# Designing a minibinder against a Planctomycetia phospholipase

Our target is a phospholipase from Planctomycetia, or possibly one domain of it.

Target sequence: MASTAELMREIHRLRRFARDLKEQMDRAPLQLKAQQAKVARQEEAANSNLEAIKRLKVTIHDKEVTLKTTHNQIAKHQKQLNEAGAKKEYDALQTEIAGARVKCSELEEESLVAMGESEERAAKAPELEKAAKASKEAFVQYEKESSARMATLKHQLDETQAKVKEVEANVPKNVRSVFDRIVKGKGADAFAPVVDHGCGACRTEIIAQQYNELLMGAFVVCKSCGRILYLPEQAATGNDEAE

Starting binder sequence: SAEEIRAKIAFFERILRELQRRLRRVTRELERTPDGDTERREKLEADIEEVELEIAVYRRVIRRLRARLAAA

The two are predicted to dock like this:
Amino acid sequence: MASTAELMREIHRLRRFARDLKEQMDRAPLQLKAQQAKVARQEEAANSNLEAIKRLKVTIHDKEVTLKTTHNQIAKHQKQLNEAGAKKEYDALQTEIAGARVKCSELEEESLVAMGESEERAAKAPELEKAAKASKEAFVQYEKESSARMATLKHQLDETQAKVKEVEANVPKNVRSVFDRIVKGKGADAFAPVVDHGCGACRTEIIAQQYNELLMGAFVVCKSCGRILYLPEQAATGNDEAE
Amino acid sequence: SAEEIRAKIAFFERILRELQRRLRRVTRELERTPDGDTERREKLEADIEEVELEIAVYRRVIRRLRARLAAA
């Protein structure tokens, strides 16, 4: 029959492994969501670039229409200027022509910048589309791998939990209620190895009486932190004689 | 006229120089930002990409204006 120390050592190992599996399973949805967000950003960059090109084409067209209208206004005012008989009328037309010419110059500059941006964005569009497509394809593969890994983790967790239940069934009845209370409160942290004659978790020194009880395979709880103590495998078979 | 084209080139060249100085400033700030400060690094990287696009735009504008000047 396995000693109480051997039993506690095995339960601690199994419960830590189960906790690690559960933590990995809990992280997987968050990691998948982060990967999906990366794809969404790549797709948004490609779409935003295409939308900007569309807006620029509208802007260029509108500026071309306004430029044509303004040129027509200048031509009309120049004809009126040739027919002007009064200085007041002449001066007013000259002011309107000068303003319209400034407007044409500004429209040309704005149109040049808009065309330059449209051309630059069009040149970058294939790269952005390729990057978005590649990102999506990588995500589909990642999702498949994540699903397969989750299935493996779930299977391992179910096996480990079943083994914990089986091994814990061997806990002696005379300590069962104390054992169950501590494990309910602390889970996998309910156990600590004895290290250098102290509790491996809280480091409180284990008195000689308790250490001797552990050597005899008794159920021992740390008086300071309340964890179930066990001797490491080497110490559990140990000979107290000098080396 | 050629004089008007040269004036427009000079105007856009001033804007390009300002953008190039901004690119250097943002790049230095990124170099000084710890690797662990992910949010700030991502913001700075986005700023760099935006400034690089603007620089490319004004280079295209200036190139087009210089071609007009050479043809005049």

Every structure and binding effect you will meet here is computed, and none is measured.

## The two binder helices and an acidic target surface

We begin with three swaps in the binder, K8Y, L53I and V57L, and predicted affinity is much lower. In the starting design, our incumbent, K8 on helix 1 forms a salt bridge with target E108. On helix 2, V57 rests against target G116, E117 and E120, while L53 just grazes target E120, R121 and K124.

The candidate cannot be placed reliably on the target, so we have no new contacts to inspect. Tyrosine gives up a useful charge, and leucine may be too long for valine's spot, but we cannot separate those effects. The incumbent stays.

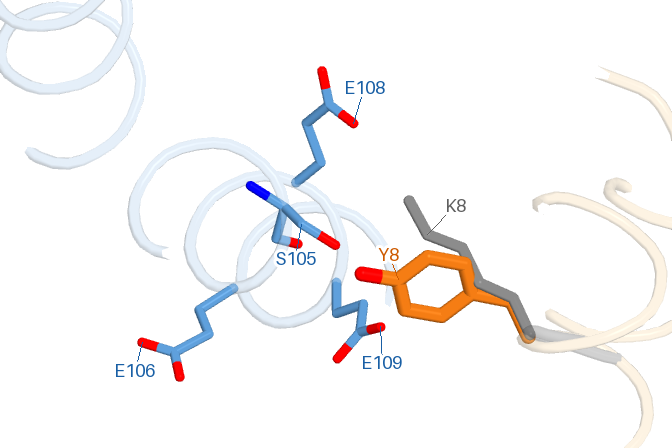
Binder K8Y, overlaid on the earlier pose near target S105, E106, E108 and E109, with the old side chain gray, the new one orange and target residues blue. Each close-up shows one of several predicted models, with close polar atoms joined by dashes; the text follows the consensus of the predictions, so the two can differ.

Next come R60K, R64K and R68L on binder helix 2, and predicted affinity is about the same. In the incumbent, R60 pairs with target E120, R64 pairs with target E119, and R68 brushes target L112. The candidate sits differently, and none of its new side chains keeps a consistent hold on the target. The contacts don't explain the tie, and with the pose changed, it tells us little about lysine as a stand-in for arginine. We keep the incumbent.

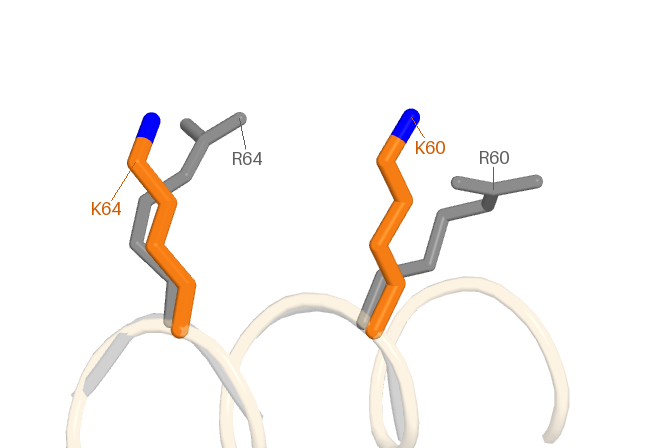
Binder R60K and R64K, with the old binder overlaid on the new pose and no target residue near enough to draw.

## Nonpolar side chains on the binding face

Together, F12D, A56I and L65Y are predicted to destabilize the complex severely. Binder F12 lies against target E109 and V113, A56 against target E120, and L65 against target L112. No dependable pose survives the swaps, and none is kept. Aspartate is a plausible culprit, since it replaces a broad nonpolar ring with a negative charge beside a glutamate, though the added bulk at 56 and 65 could also matter.

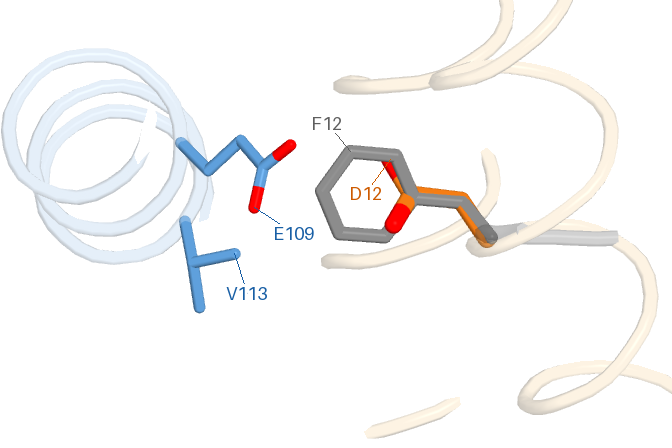
Binder F12D, overlaid on the earlier pose beside target E109 and V113.

With F12L, L53M and R60K, predicted affinity is again far lower than the incumbent's. These look mild on paper, because the nonpolar residues stay nonpolar and the charge stays positive. Yet the binder no longer finds a clear position. Leucine may cover target V113 less well than the ring does, and methionine brings a more flexible chain near target R121. Conservative swaps can evidently be costly in combination.

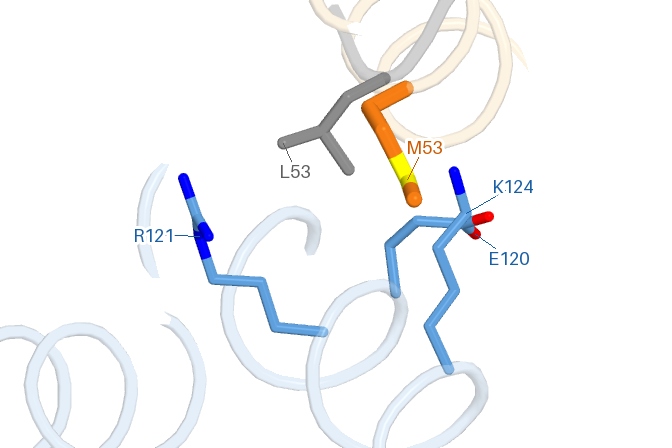
Binder L53M, superimposed on the earlier pose near target E120, R121 and K124.

Now take L53I, A56M and Y58H, which are predicted to destabilize the complex greatly. Of the original binder residues, A56 sits against target E120, while L53 makes only glancing contact and Y58 skims target V113. The candidate's placement is uncertain. Perhaps methionine crowds the surface, or β-branched isoleucine suits the helix less well, or histidine offers too little nonpolar area. We still have the starting design.

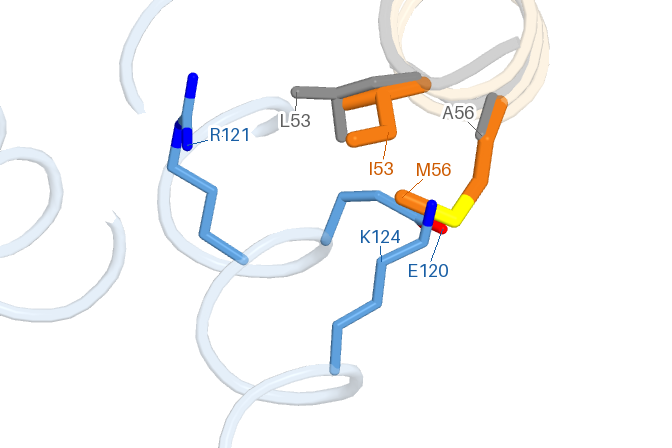
Binder L53I and A56M, overlaid on the earlier pose with target E120, R121 and K124.

Predicted affinity is also lower for I15L, L53R and V57R. Binder I15 has no regular partner on the target, but L53 and V57 lie near its glutamates, so you might expect arginines to be welcome. Instead, no reliable pose emerges. V57 faces target G116, and because glycine has no side chain, helices can approach closely there, perhaps too closely for arginine. Position 53 also neighbors the target's positive R121 and K124.

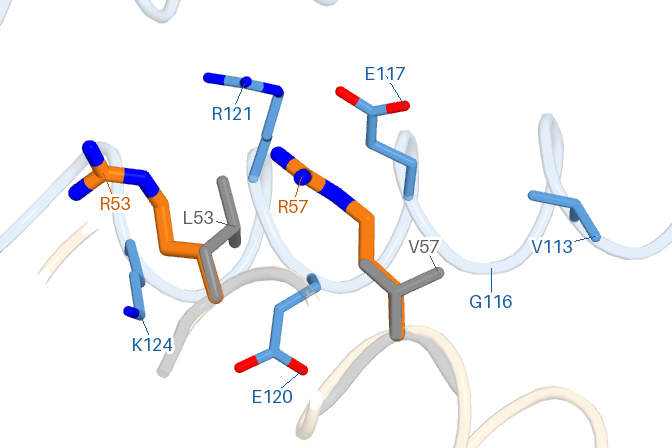
Binder V57R and L53R, set on the earlier pose near target G116, E117, E120, R121 and K124.

The candidate with F12M, V57A and L65H has lower predicted affinity too, and we set it aside. Each swap alters a nonpolar contact: F12 with target V113, V57 with target G116, and L65 with target L112. Without a trustworthy new pose, we can only infer that alanine leaves a gap, or that methionine and histidine fit these surfaces less well.

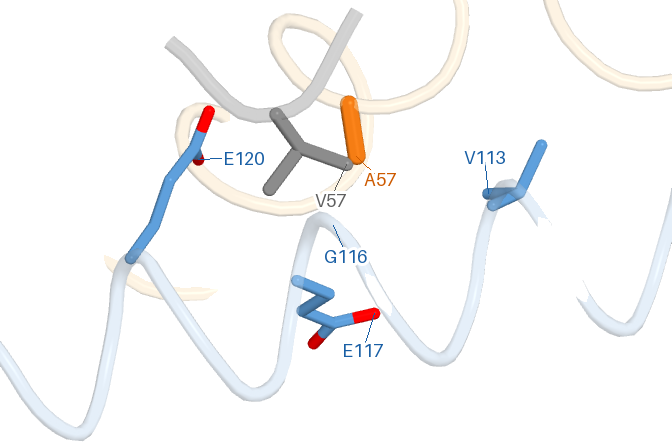
Binder V57A with target V113, G116, E117 and E120.

## Around the edges of the contact

Here are L19Y, E42A and E54Q, and predicted affinity is much higher. None of these binder positions touches the target consistently, before or after, so direct contacts don't explain the gain. Removing two negative charges may ease repulsion from a target surface rich in glutamate, and tyrosine might change how the binder's helices settle together. No single swap can take the credit. All three go forward in the new incumbent.

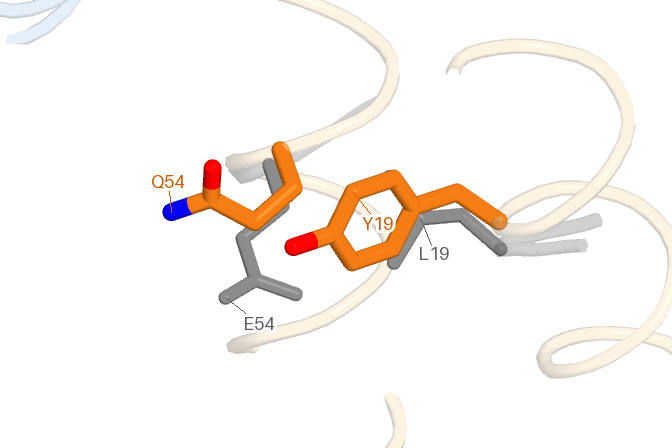
Binder E54Q and L19Y, with no target residue close enough to show.

Against that incumbent, F11I, V57T and Y58R are predicted to destabilize the complex sharply. Before the swaps, binder F11 leans on target E109, V57 on target G116 and E117, and Y58 on target V113. Afterward, the pose is unresolved. Threonine has roughly valine's shape but puts a hydroxyl into a close fit, and arginine brings a charge to a nonpolar partner. Either could be costly, and the incumbent holds.

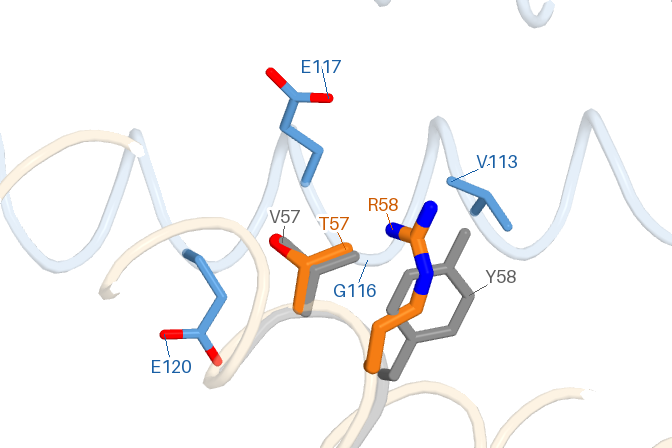
Binder V57T and Y58R with target V113, G116, E117 and E120.

With F11K, T38V and E49D, predicted affinity is higher. Where binder F11 simply lies against target E109, K11 forms a salt bridge with it, a natural match for an acidic partner. Positions 38 and 49 have no lasting target contact in either form.

Other binder contacts shift as well. K8 loses its hydrogen bond to target S105 and its salt bridge to target E109, and now rests against that glutamate. E50 gains a salt bridge with target R121, and L53 settles against the same arginine. K11 is the tempting explanation, but it isn't tested alone. This candidate becomes the incumbent, with all three swaps.

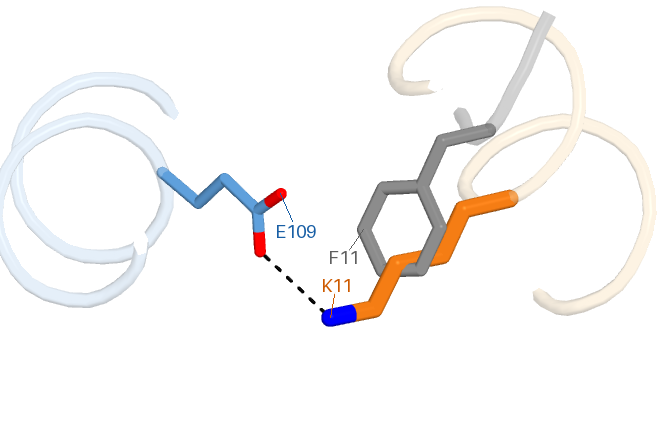
Binder F11K beside target E109.

## The loop and positions off the binding face

The swaps R14G, E31R and D37E leave predicted affinity essentially unchanged. Binder positions 14 and 31 are on helix 1, position 37 is in the loop, and neither the old nor the new residues engage the target steadily. Glycine usually weakens a helix, but no net cost shows in this combination. We stay with the incumbent.

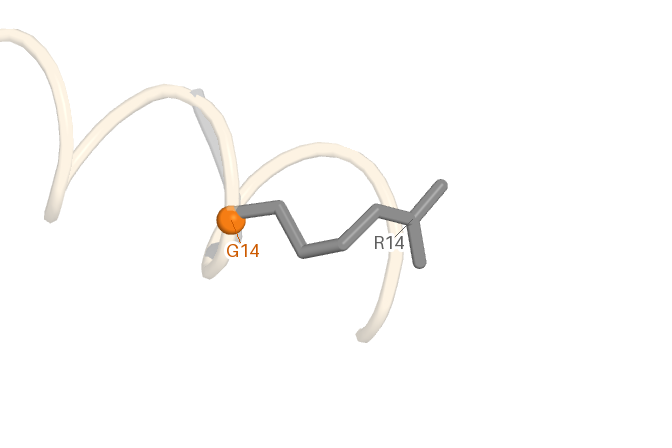
Binder R14G, with no target residue within drawing range.

For D35E, K43A and V51T, predicted affinity is likewise about level. These positions, in the binder's loop and helix 2, remain out of regular contact with the target. Elsewhere, binder E50 comes close to target E117, bringing like charges together without an evident overall penalty. These swaps aren't carried forward.

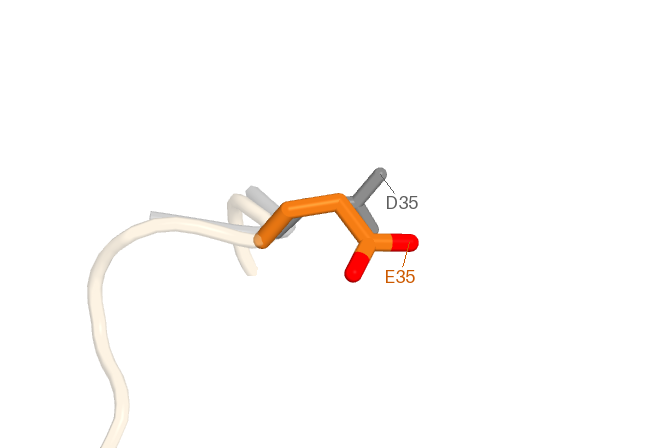
Binder D35E, with no target residue nearby to draw.

## The salt bridges and the surface between them

Consider K8H, R60K and R64K, which together are predicted to leave the complex about as stable. Binder H8 lacks lysine's salt bridge to target E108, but it hydrogen bonds to target S105 and still lies against target E109, which K11 now leans on too. K60 keeps the salt bridges to target E119 and E120, although it no longer nestles against G116 and E119. K64 keeps the bridge to target E119. Here, then, lysine seems able to do arginine's electrostatic job. The incumbent remains.

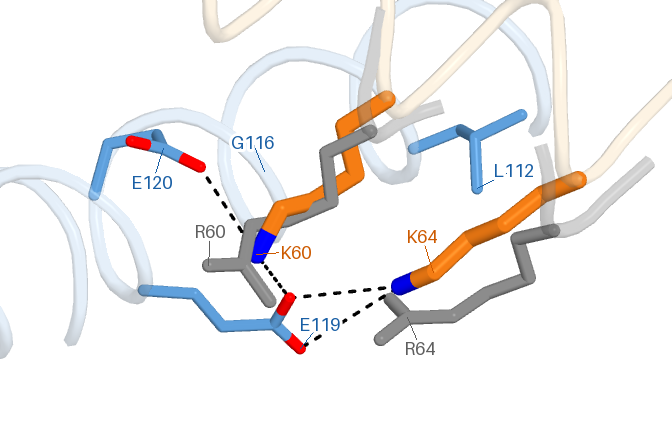
Binder R60K and R64K with target L112, G116, E119 and E120.

When the swaps are K8I, F12Q and R60Y, predicted affinity is lower. Binder I8 still touches target E109 but cannot pair with E108. Q12 hydrogen bonds to target E109 while giving up the ring's contact with V113. Y60 keeps target G116 but loses the salt bridges to E119 and E120.

Binder R64 also lets go of target E119 and lies against L112, while binder E50 approaches the like-charged target E117. The lost charge pairing probably matters, as may the lost nonpolar contact. We keep none of these swaps.

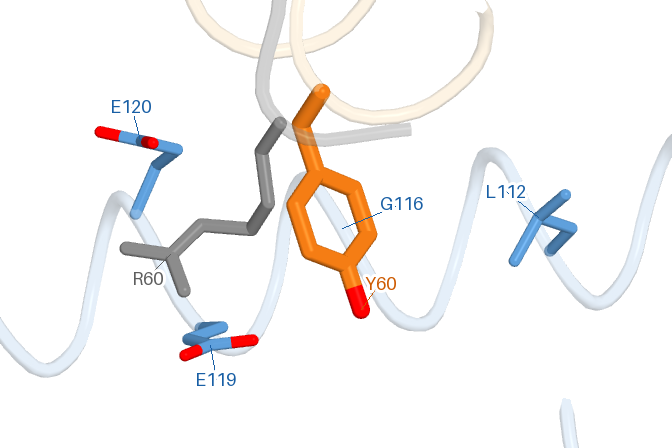
Binder R60Y with target L112, G116, E119 and E120.

The combination L53A, V57F and V61I is predicted to destabilize the complex heavily. In the incumbent, L53 meets target E120 and R121, V57 fits over target G116, and V61 meets target L112. The candidate has no convincing placement. A phenyl ring at 57 may hold the helices apart, although trimming L53 or enlarging V61 could contribute. The incumbent stands.

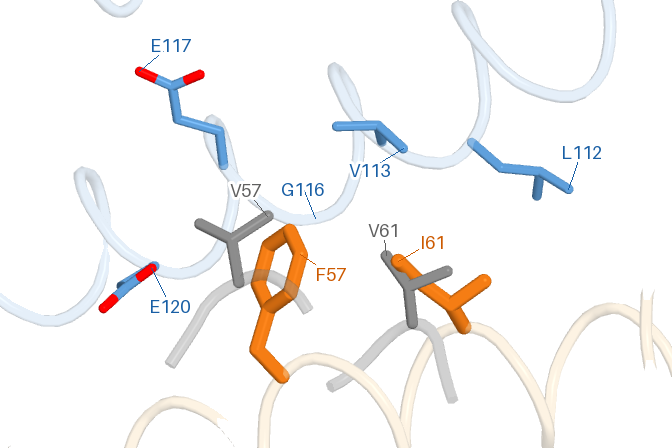
Binder V57F and V61I with target L112, V113, G116, E117 and E120.

Predicted affinity hardly moves with K8R, E50Q and A56Q. Binder R8 keeps the salt bridge to target E108, adds one to E109 and hydrogen bonds to the backbone of target S105. Meanwhile, Q50 loses the bridge to target R121 and only grazes it, Q56 rests on target E120 as alanine does, and L65 loses contact with target L112. The gains and losses may simply cancel, and the incumbent keeps its place.

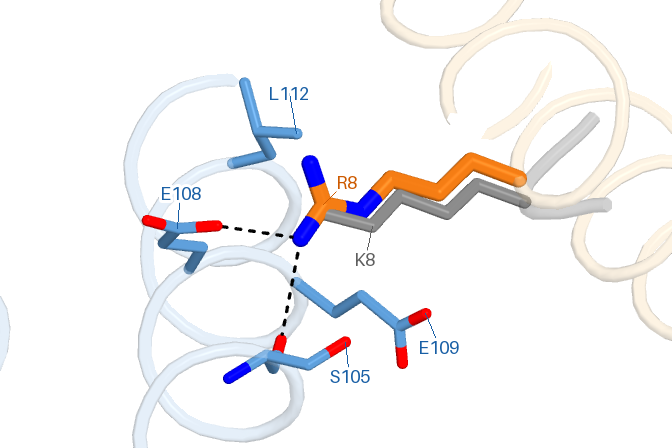
Binder K8R with target S105, E108, E109 and L112.

## The whole interface

The best design carries F11K, L19Y, T38V, E42A, E49D and E54Q. Its predicted affinity is much higher than that of the starting design, and its interface is modelled with confidence.

Final binder sequence: SAEEIRAKIAKFERILREYQRRLRRVTRELERTPDGDVERRAKLEADIDEVELQIAVYRRVIRRLRARLAAA

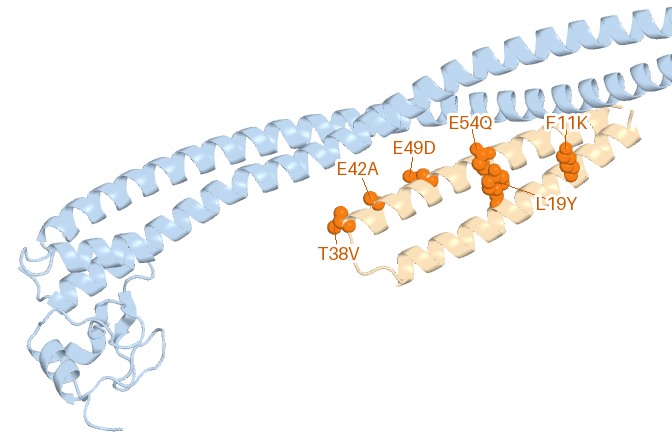
The whole final complex, with the target pale blue, the binder pale orange and the side chains that differ from the start as orange spheres.

So what does this target want from a binder? Every swap comes with others, so our lessons about single positions are inferences.

First, the predictions favor positive side chains facing the target's glutamates: binder K8 at E108, K11 at E109, R60 at E119 and E120, and R64 at E119. Lysine appears acceptable at 60 and 64, as does arginine or a hydrogen-bonding histidine at 8. Binder E50 pairs with target R121, though a candidate without that bridge holds level. Shedding negative charge outside the direct contact, as at 42 and 54, may also help.

Second, they favor a closely fitted nonpolar center, with aromatic binder F12 and Y58 on target V113, V61 and L65 on target L112, L53 along target E120 and R121, and compact V57 over target G116. Beside it, binder position 56 meets target E120 with either alanine or glutamine.

Every candidate that replaces F12, L53 or V57 has lower predicted affinity, and at 57 that includes larger, smaller and more polar residues. The predictions therefore favor leaving the shape of that center alone, keeping new charges out of it, and avoiding hydrophobic replacements for the positive residues on either side.